# Fitting a helical minibinder to a DUF177 protein

The starting design is a 73-residue minibinder that rests its first and third helices against a bacterial DUF177 domain-containing protein.

Starting design: MLSDKERKRRIEAKKYFKELKSEVKKLIRKGKIFSNPEALKKEIYKNYDGAKEFEFDGLFNRLLDRFLRRFVR

Target, possibly one domain of a longer protein: MLIQVQMVPEDHPLSISFAIPAVFLNHNLQSAVVDMPLLFEHPIKCDVKLRKVFDDIFVQAKITGSTCPQCDRCLMPFDFDISQETQFTCQPIVGNHEVDEDEDLYYFQGLELDLAPILREIVLLGLPMQYICDQACQGLCSDCGEKLDQVGTCGQCQKNTIFPQKTLRV

Here is the predicted structure of the unmutated complex.
């Protein structure tokens, strides 16, 4: 999303809504050697508010969408919704390029600001490192690889079967 | 049910992941480009004193590798 810097107001926020294409989000997430399902099957919606203070552009963003990861316990694909709110500042590069340690400060050159690479970074950093489809998920059987039920029993191998207690429900 | 040790371990792991994400963000914003996850990992560990890799199992290392692959080129 290219923003013309001179169009960003100083006295009130400019509100815009746009989508980040799935192909852009998936860039370099998929190995060329492995044909794997894409993490993003849909564009991610971004609702942003921009306000300029001196030469700096202050950005407030609300990011919503979904991903299709595989569960790290049972390997089944599932839907994982994204809802993130973030704030950051974009500062123009003038003269020597010095990088501030402030994590919420980004840089741009010229009179155009592209928000898409910045928002992609924020989305990817905000994703969990471990995906779990359900908190009750017990994963896979260590002997045969089949999915365990919600109590940890493997129907294929019947390991972790609670010993028969035929009178429990009488 | 989760034991107290497992709950504490999960809290500590979440804190470590948060700090790791912060270090990755710093390197990307400096414009450093990494061709593989191991190069990125080595650079993170230069600036991050929390070298707790011996406290995490192989699952953590696989999750870390997958996470770092998001940011290599």
């Amino acid at each position: 999303m290219l923003i013309q810097v001179q169009m960003v107001p100083e006295d009130h926020p400019l509100s815009i809504s746009f989508a980040i294409p799935a192909v852009f989000l998936n860039h370099n997430l998929q190995s060329a050697v492995v044909d794997m399902p894409l993490l993003f099957e849909h564009p991610i919606k971004c609702d942003v508010k921009l306000r300029k203070v001196f030469d700096d552009i202050f950005v407030q963003a609300k990011i919503t969408g979904s991903t299709c990861p595989q569960c790290d316990r049972c390997l089944m694909p599932f839907d994982f919704d994204i809802s993130q709110e973030t704030q950051f500042t974009c500062q123009p590069i003038v003269g020597n390029h010095e990088v501030d340690e402030d994590e919420d400060l980004y840089y741009f050159q010229g009179l155009e600001l592209d928000l898409a690479p910045i928002l992609r970074e924020i989305v990817l950093l905000g994703l969990p490192m471990q995906y779990i489809c359900d908190q009750a998920c017990q994963g896979l059987c260590s002997d045969c690889g089949e999915k365990l039920d919600q109590v940890g029993t493997c129907g294929q191998c019947q390991k972790n079967t609670i010993f028969p207690q035929k009178t429990l429900r009488v | 049910m989760l034991s107290d040790k497992e709950r504490k371990r999960r809290i500590e792991a979440k804190k470590y992941f948060k700090e790791l994400k912060s270090e990755v963000k710093k390197l990307i914003r400096k414009g450093k480009i990494f061709s593989n996850p191991e190069a990125l990992k080595k650079e993170i560990y230069k600036n991050y004193d929390g070298a707790k890799e011996f406290e995490f199992d192989g699952l953590f290392n696989r999750l870390l590798d997958r996470f770092l692959r998001r940011f290599v080129r």

The binder's F17, V24, L64, F67 and F71 cover a hydrophobic patch formed by target L124, L125 and M129. On helix 1, K25 and R29 meet the target's acidic loop around E103, while on helix 3, R66 pairs with target D72. All structures and binding effects here are computed, not measured. Each mutant is built on the best design so far, the working design, and compared with it.

## The hydrophobic patch and its rim

What does I28L/R29K/L63Y do to the starting binder?

Prediction: It is expected to help. Binder L28 settles against target E121, which isoleucine only grazed. K29 keeps arginine's hydrogen bonds to the target backbone at D102 and L105 but drops the one at E103. Y63 spreads across target D72, M129 and Q130, where leucine reached only Q130. Broader packing may explain the gain, though no single substitution can claim it. All three enter the working design.

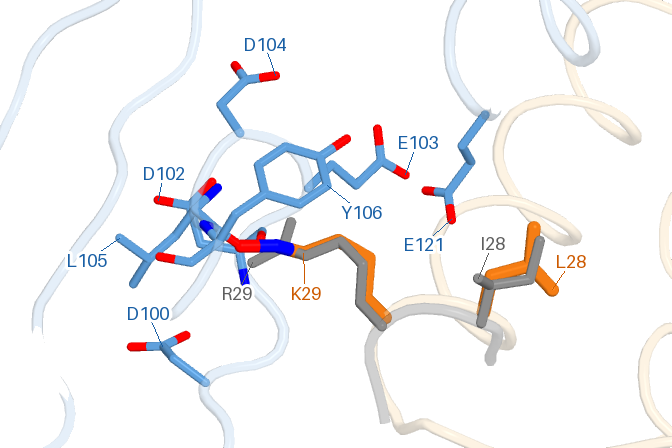
R29K and I28L near target D102, E103, Y106 and E121, with old side chains in gray, new ones in orange and target residues in blue. Throughout, dashed lines are the polar contacts of just the one model drawn; a bond that most other predictions lack is treated as absent in the text.

How does L20P/F71Y fare?

Prediction: This pair is expected to hurt badly. Binder L20 brushes target M129, and F71 lies against target L124 and L125; the mutant has no reliable placement. Proline may disrupt helix 1, or tyrosine's hydroxyl may sit poorly among leucines.

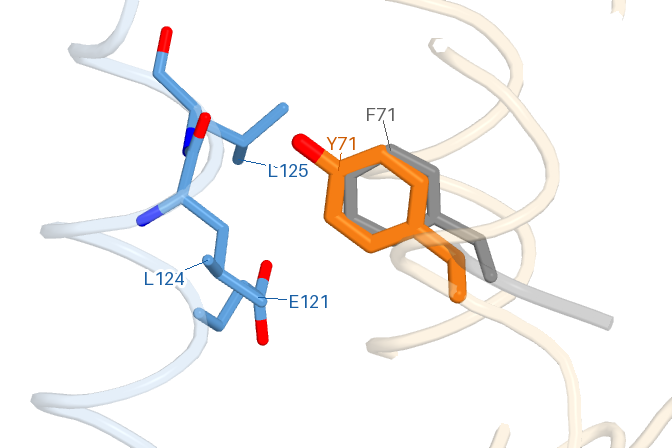
F71Y beside target E121, L124 and L125.

What about F17Y/L28I/R70L?

Prediction: It should hurt a great deal. In the working design, F17 touches target M129, L28 touches target E121, and R70 contacts target L29 while hydrogen-bonding to the target backbone. The mutant's contacts are too uncertain to show which substitution is responsible.

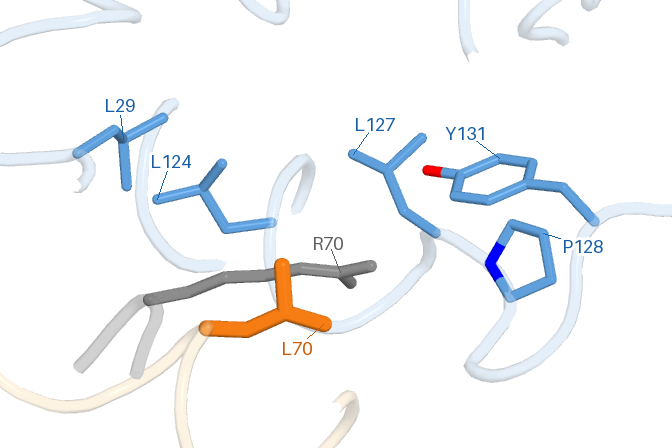
R70L, overlaid on the earlier design's pose, near target L29, L124 and P128.

What happens with A13L/K21A/R66H?

Prediction: Binding is expected to suffer sharply. Binder A13 hardly reaches target V170, but K21 hydrogen-bonds to the target backbone at L125 and L127, and R66 forms a salt bridge with target D72. The mutant cannot be placed with confidence. A shorter, mostly neutral histidine could forfeit that bridge, although the other substitutions may contribute.

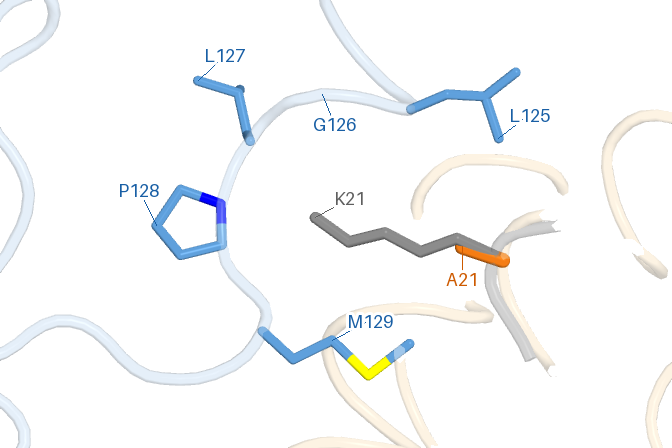
K21A, overlaid on the earlier design's pose, near target L125, L127 and M129.

And K26R/L28Y/R66K?

Prediction: This too is expected to hurt severely. Binder K26 only skims target E103, whereas L28 and R66 engage target E121 and D72. No dependable pose emerges for the mutant, even with every charge preserved. Tyrosine may be too bulky, or lysine may lack arginine's reach and bonding geometry.

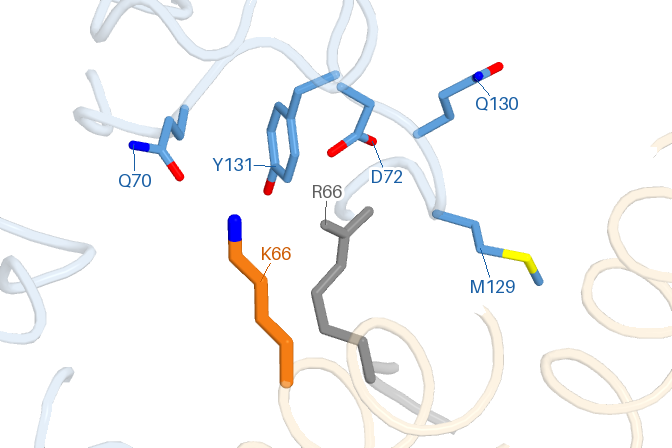
R66K beside target D72, M129 and Y131.

## Helix 1 along the acidic loop

What is the effect of L20W/K25Y?

Prediction: The pair is expected to hurt. Binder L20 sits at the edge of target M129, while K25 lies across target E103 and L125 and hydrogen-bonds to the E103 backbone. Two large rings might crowd this face, but their positions remain uncertain.

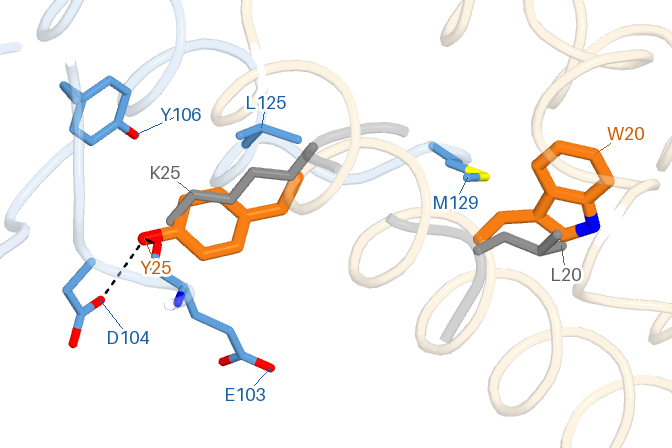
K25Y and L20W with target E103, Y106, L125 and M129.

How does K26H/K29R compare?

Prediction: It should hurt considerably. Binder K26 makes little contact, K29 bonds to the target backbone at D102 and L105, and the mutant has no trustworthy pose. Arginine made those same bonds in the starting design, so the contacts do not explain the drop.

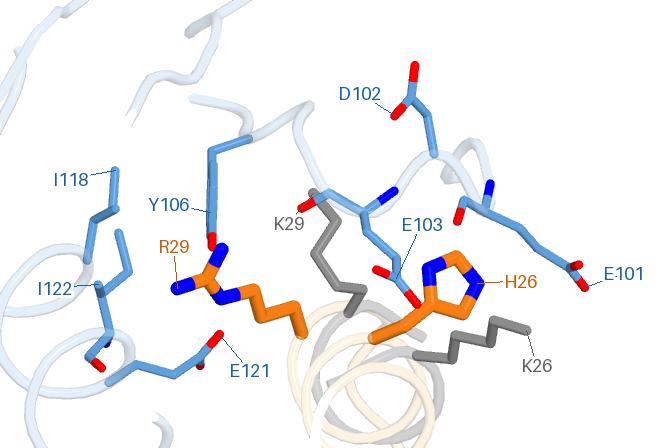
K29R and K26H, overlaid on the earlier design's pose, near target D102, E103 and Y106.

## Around target L125 and M129

Does L59R, on helix 3, matter?

Prediction: It is expected to hurt. Neither leucine nor arginine touches the target consistently, so the interface offers no explanation. The added charge might unsettle the binder's own fold.

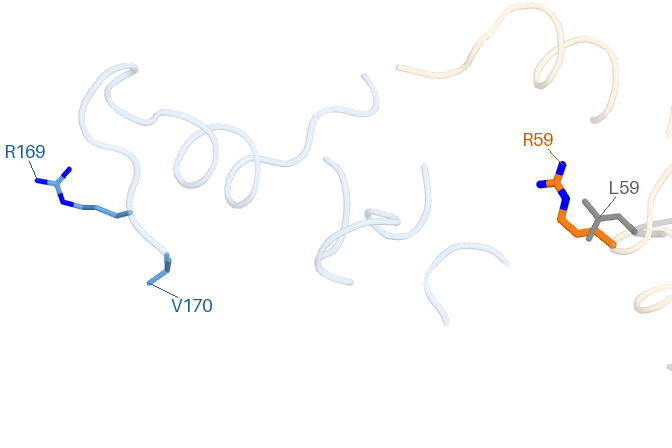
L59R with target R169 and V170.

What comes of L20A/Y63Q?

Prediction: These substitutions should hurt binding. Binder Y63 covers target D72, M129 and Q130, and L20 lightly touches M129; where their replacements sit is unclear. Smaller side chains may give up packing, either against the target or within the binder.

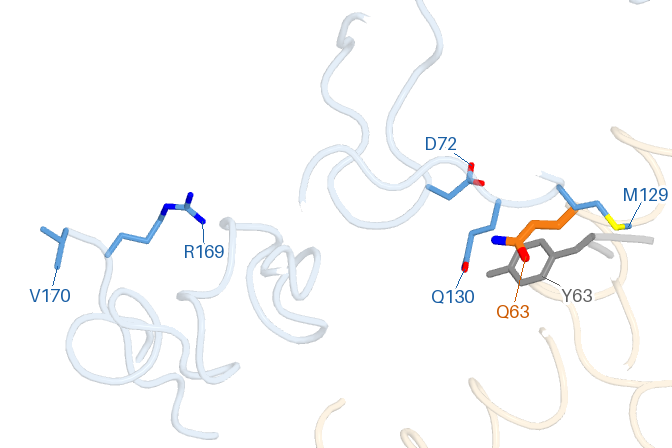
Y63Q beside target D72, M129 and Q130.

Where does K21E/F67Y leave binding?

Prediction: Little change is expected, and the working design stays. Binder E21 trades lysine's hydrogen bonds to the target backbone at L125 and L127 for one at M129. Y67 keeps phenylalanine's contact with target M129 but loses L125. Elsewhere, binder F17 gains contact with target Q130, and binder V24 parts from target L125. Such gains and losses may cancel.

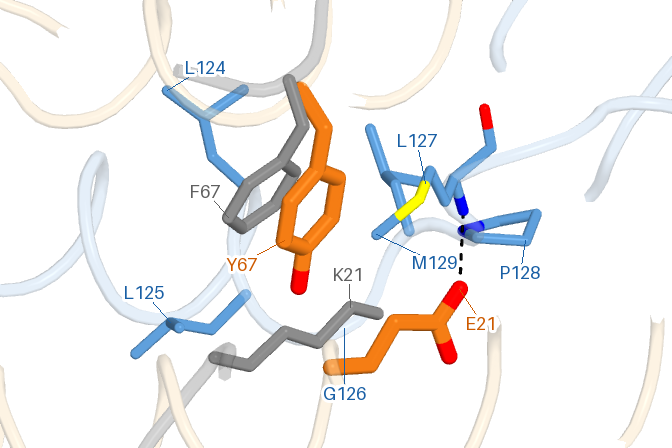
K21E and F67Y around target L125, L127 and M129.

What does K25V do alone?

Prediction: It is expected to hurt greatly, and here the cost belongs to one substitution. Binder K25 spans target L125 and E103, offering a hydrocarbon stem for packing and a positive tip for the acidic loop. The mutant yields no reliable pose. Valine, short, uncharged and less suited to helices, probably cannot do both jobs.

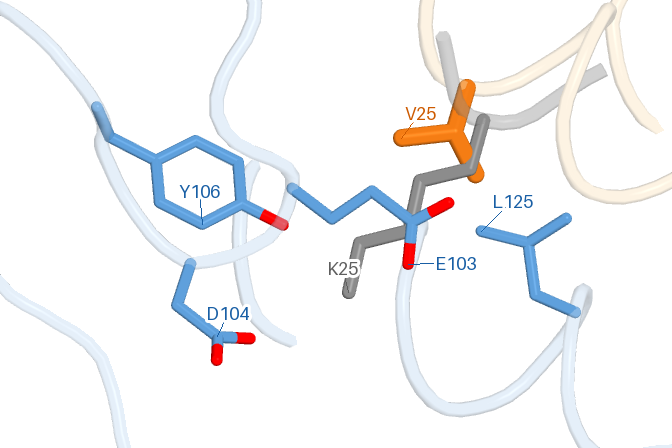
K25V near target E103, D104, Y106 and L125.

## The binder's N-terminal end and target R73

What follows from R10E?

Prediction: The substitution is expected to help. Binder R10 holds a positive charge close to target R73. Glutamate instead forms a salt bridge with R73 and a hydrogen bond with target Q130, apparently turning repulsion into attraction. R10E joins the working design.

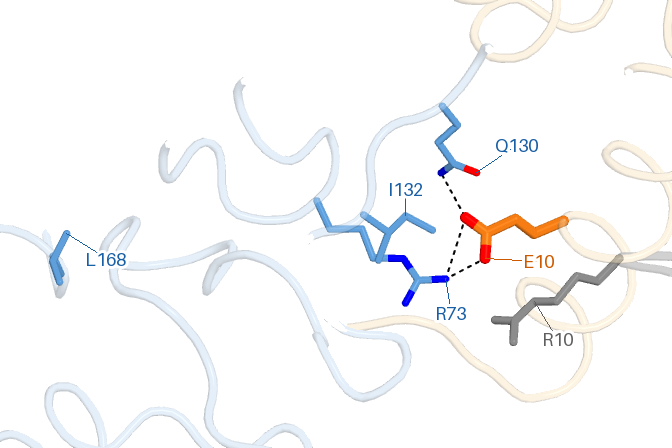
R10E beside target R73 and Q130.

Does M1G make a difference?

Prediction: Binding should stay about the same. Binder M1 loosely brushes target residues including Q138 and L148. Glycine makes a backbone-to-backbone hydrogen bond with Q138, while binder L64 loses contact with target M129. The trade seems even, and M1 stays.

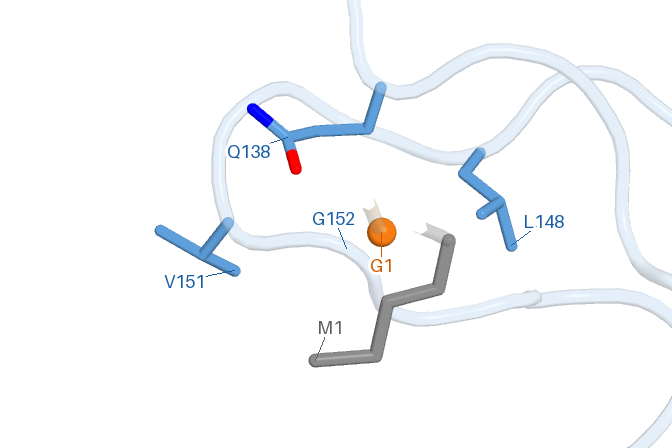
M1G near target Q138, L148, V151 and G152.

How about R7E/E10H?

Prediction: Together they are expected to hurt. R7E removes another positive charge near target R73 but finds no lasting partner. Binder H10 only grazes target R73 and Q130, giving up glutamate's salt bridge and hydrogen bond. That loss probably outweighs a new hydrogen bond from binder Y63 to target Q130.

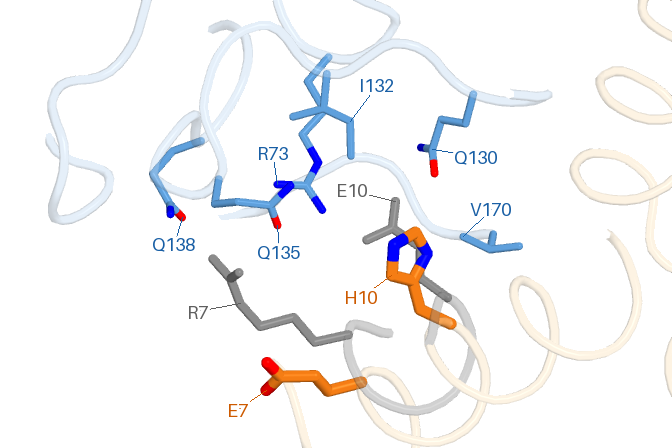
E10H and R7E near target R73, Q130 and Q138.

## The edges by target Q130 and L29

What does K14Q/R70L bring?

Prediction: It is expected to help greatly. Binder Q14, like the lysine before it, makes only glancing contact with target Q130. L70 gives up arginine's hydrogen bonds to the target backbone at L124 and P128 and nestles against target L29. Binder R66 also gains packing against target Y131, while binder K21 loses its contact with target M129.

A leucine pair may suit this spot better than a partly buried charge, though neither substitution is tested alone. R70L also appears in the unfavorable F17Y/L28I/R70L mutant, suggesting that its companions or the surrounding sequence account for that result. Both K14Q and R70L are kept.

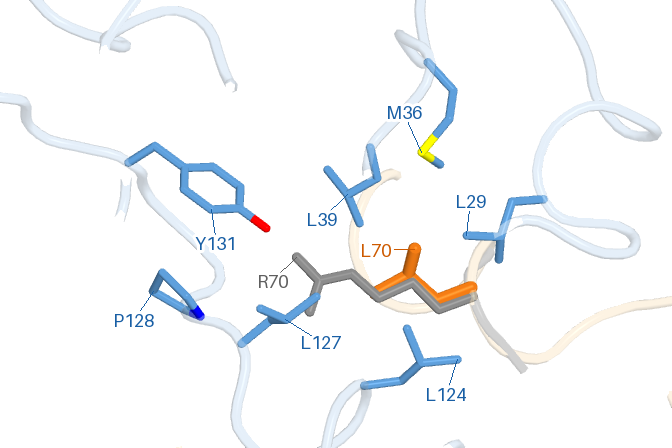
R70L among target L29, M36, L39, L124 and Y131.

## What this target wants

The best design overall carries R10E/K14Q/I28L/R29K/L63Y/R70L. It is predicted to bind far better than the start, with a confidently modelled interface.

Final design: MLSDKERKREIEAQKYFKELKSEVKKLLKKGKIFSNPEALKKEIYKNYDGAKEFEFDGLFNRYLDRFLRLFVR

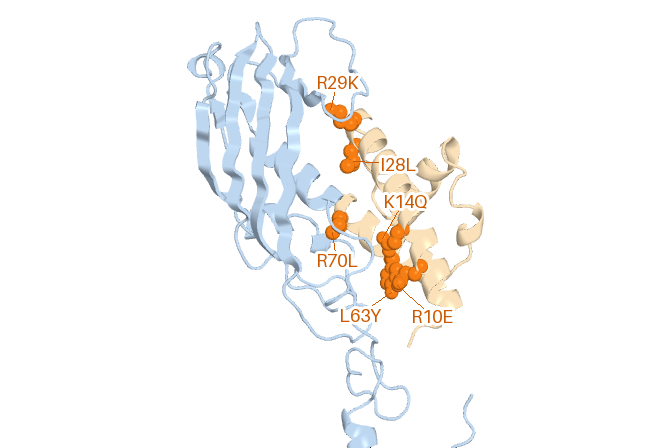
The final complex, with the target in pale blue, the binder in pale orange and side chains that differ from the start as orange spheres.

The predictions favor a hydrophobic center, with binder F17, V24, L64, F67 and F71 covering target L124, L125 and M129. Around it, they favor a broad aromatic ring at binder position 63 and leucines at 28 and 70, although each arrives alongside other substitutions.

At the rim, they favor complementary charges: binder E10 opposite target R73, binder K25 at the acidic loop and binder R66 opposite target D72. The evidence is cleanest for positions 10 and 25, which are changed alone.

They disfavor arginine at binder position 10 or 59 and valine at 25. Every mutant that replaces binder L20 or R66 also fares worse, though always with other substitutions present, so both are best left in place.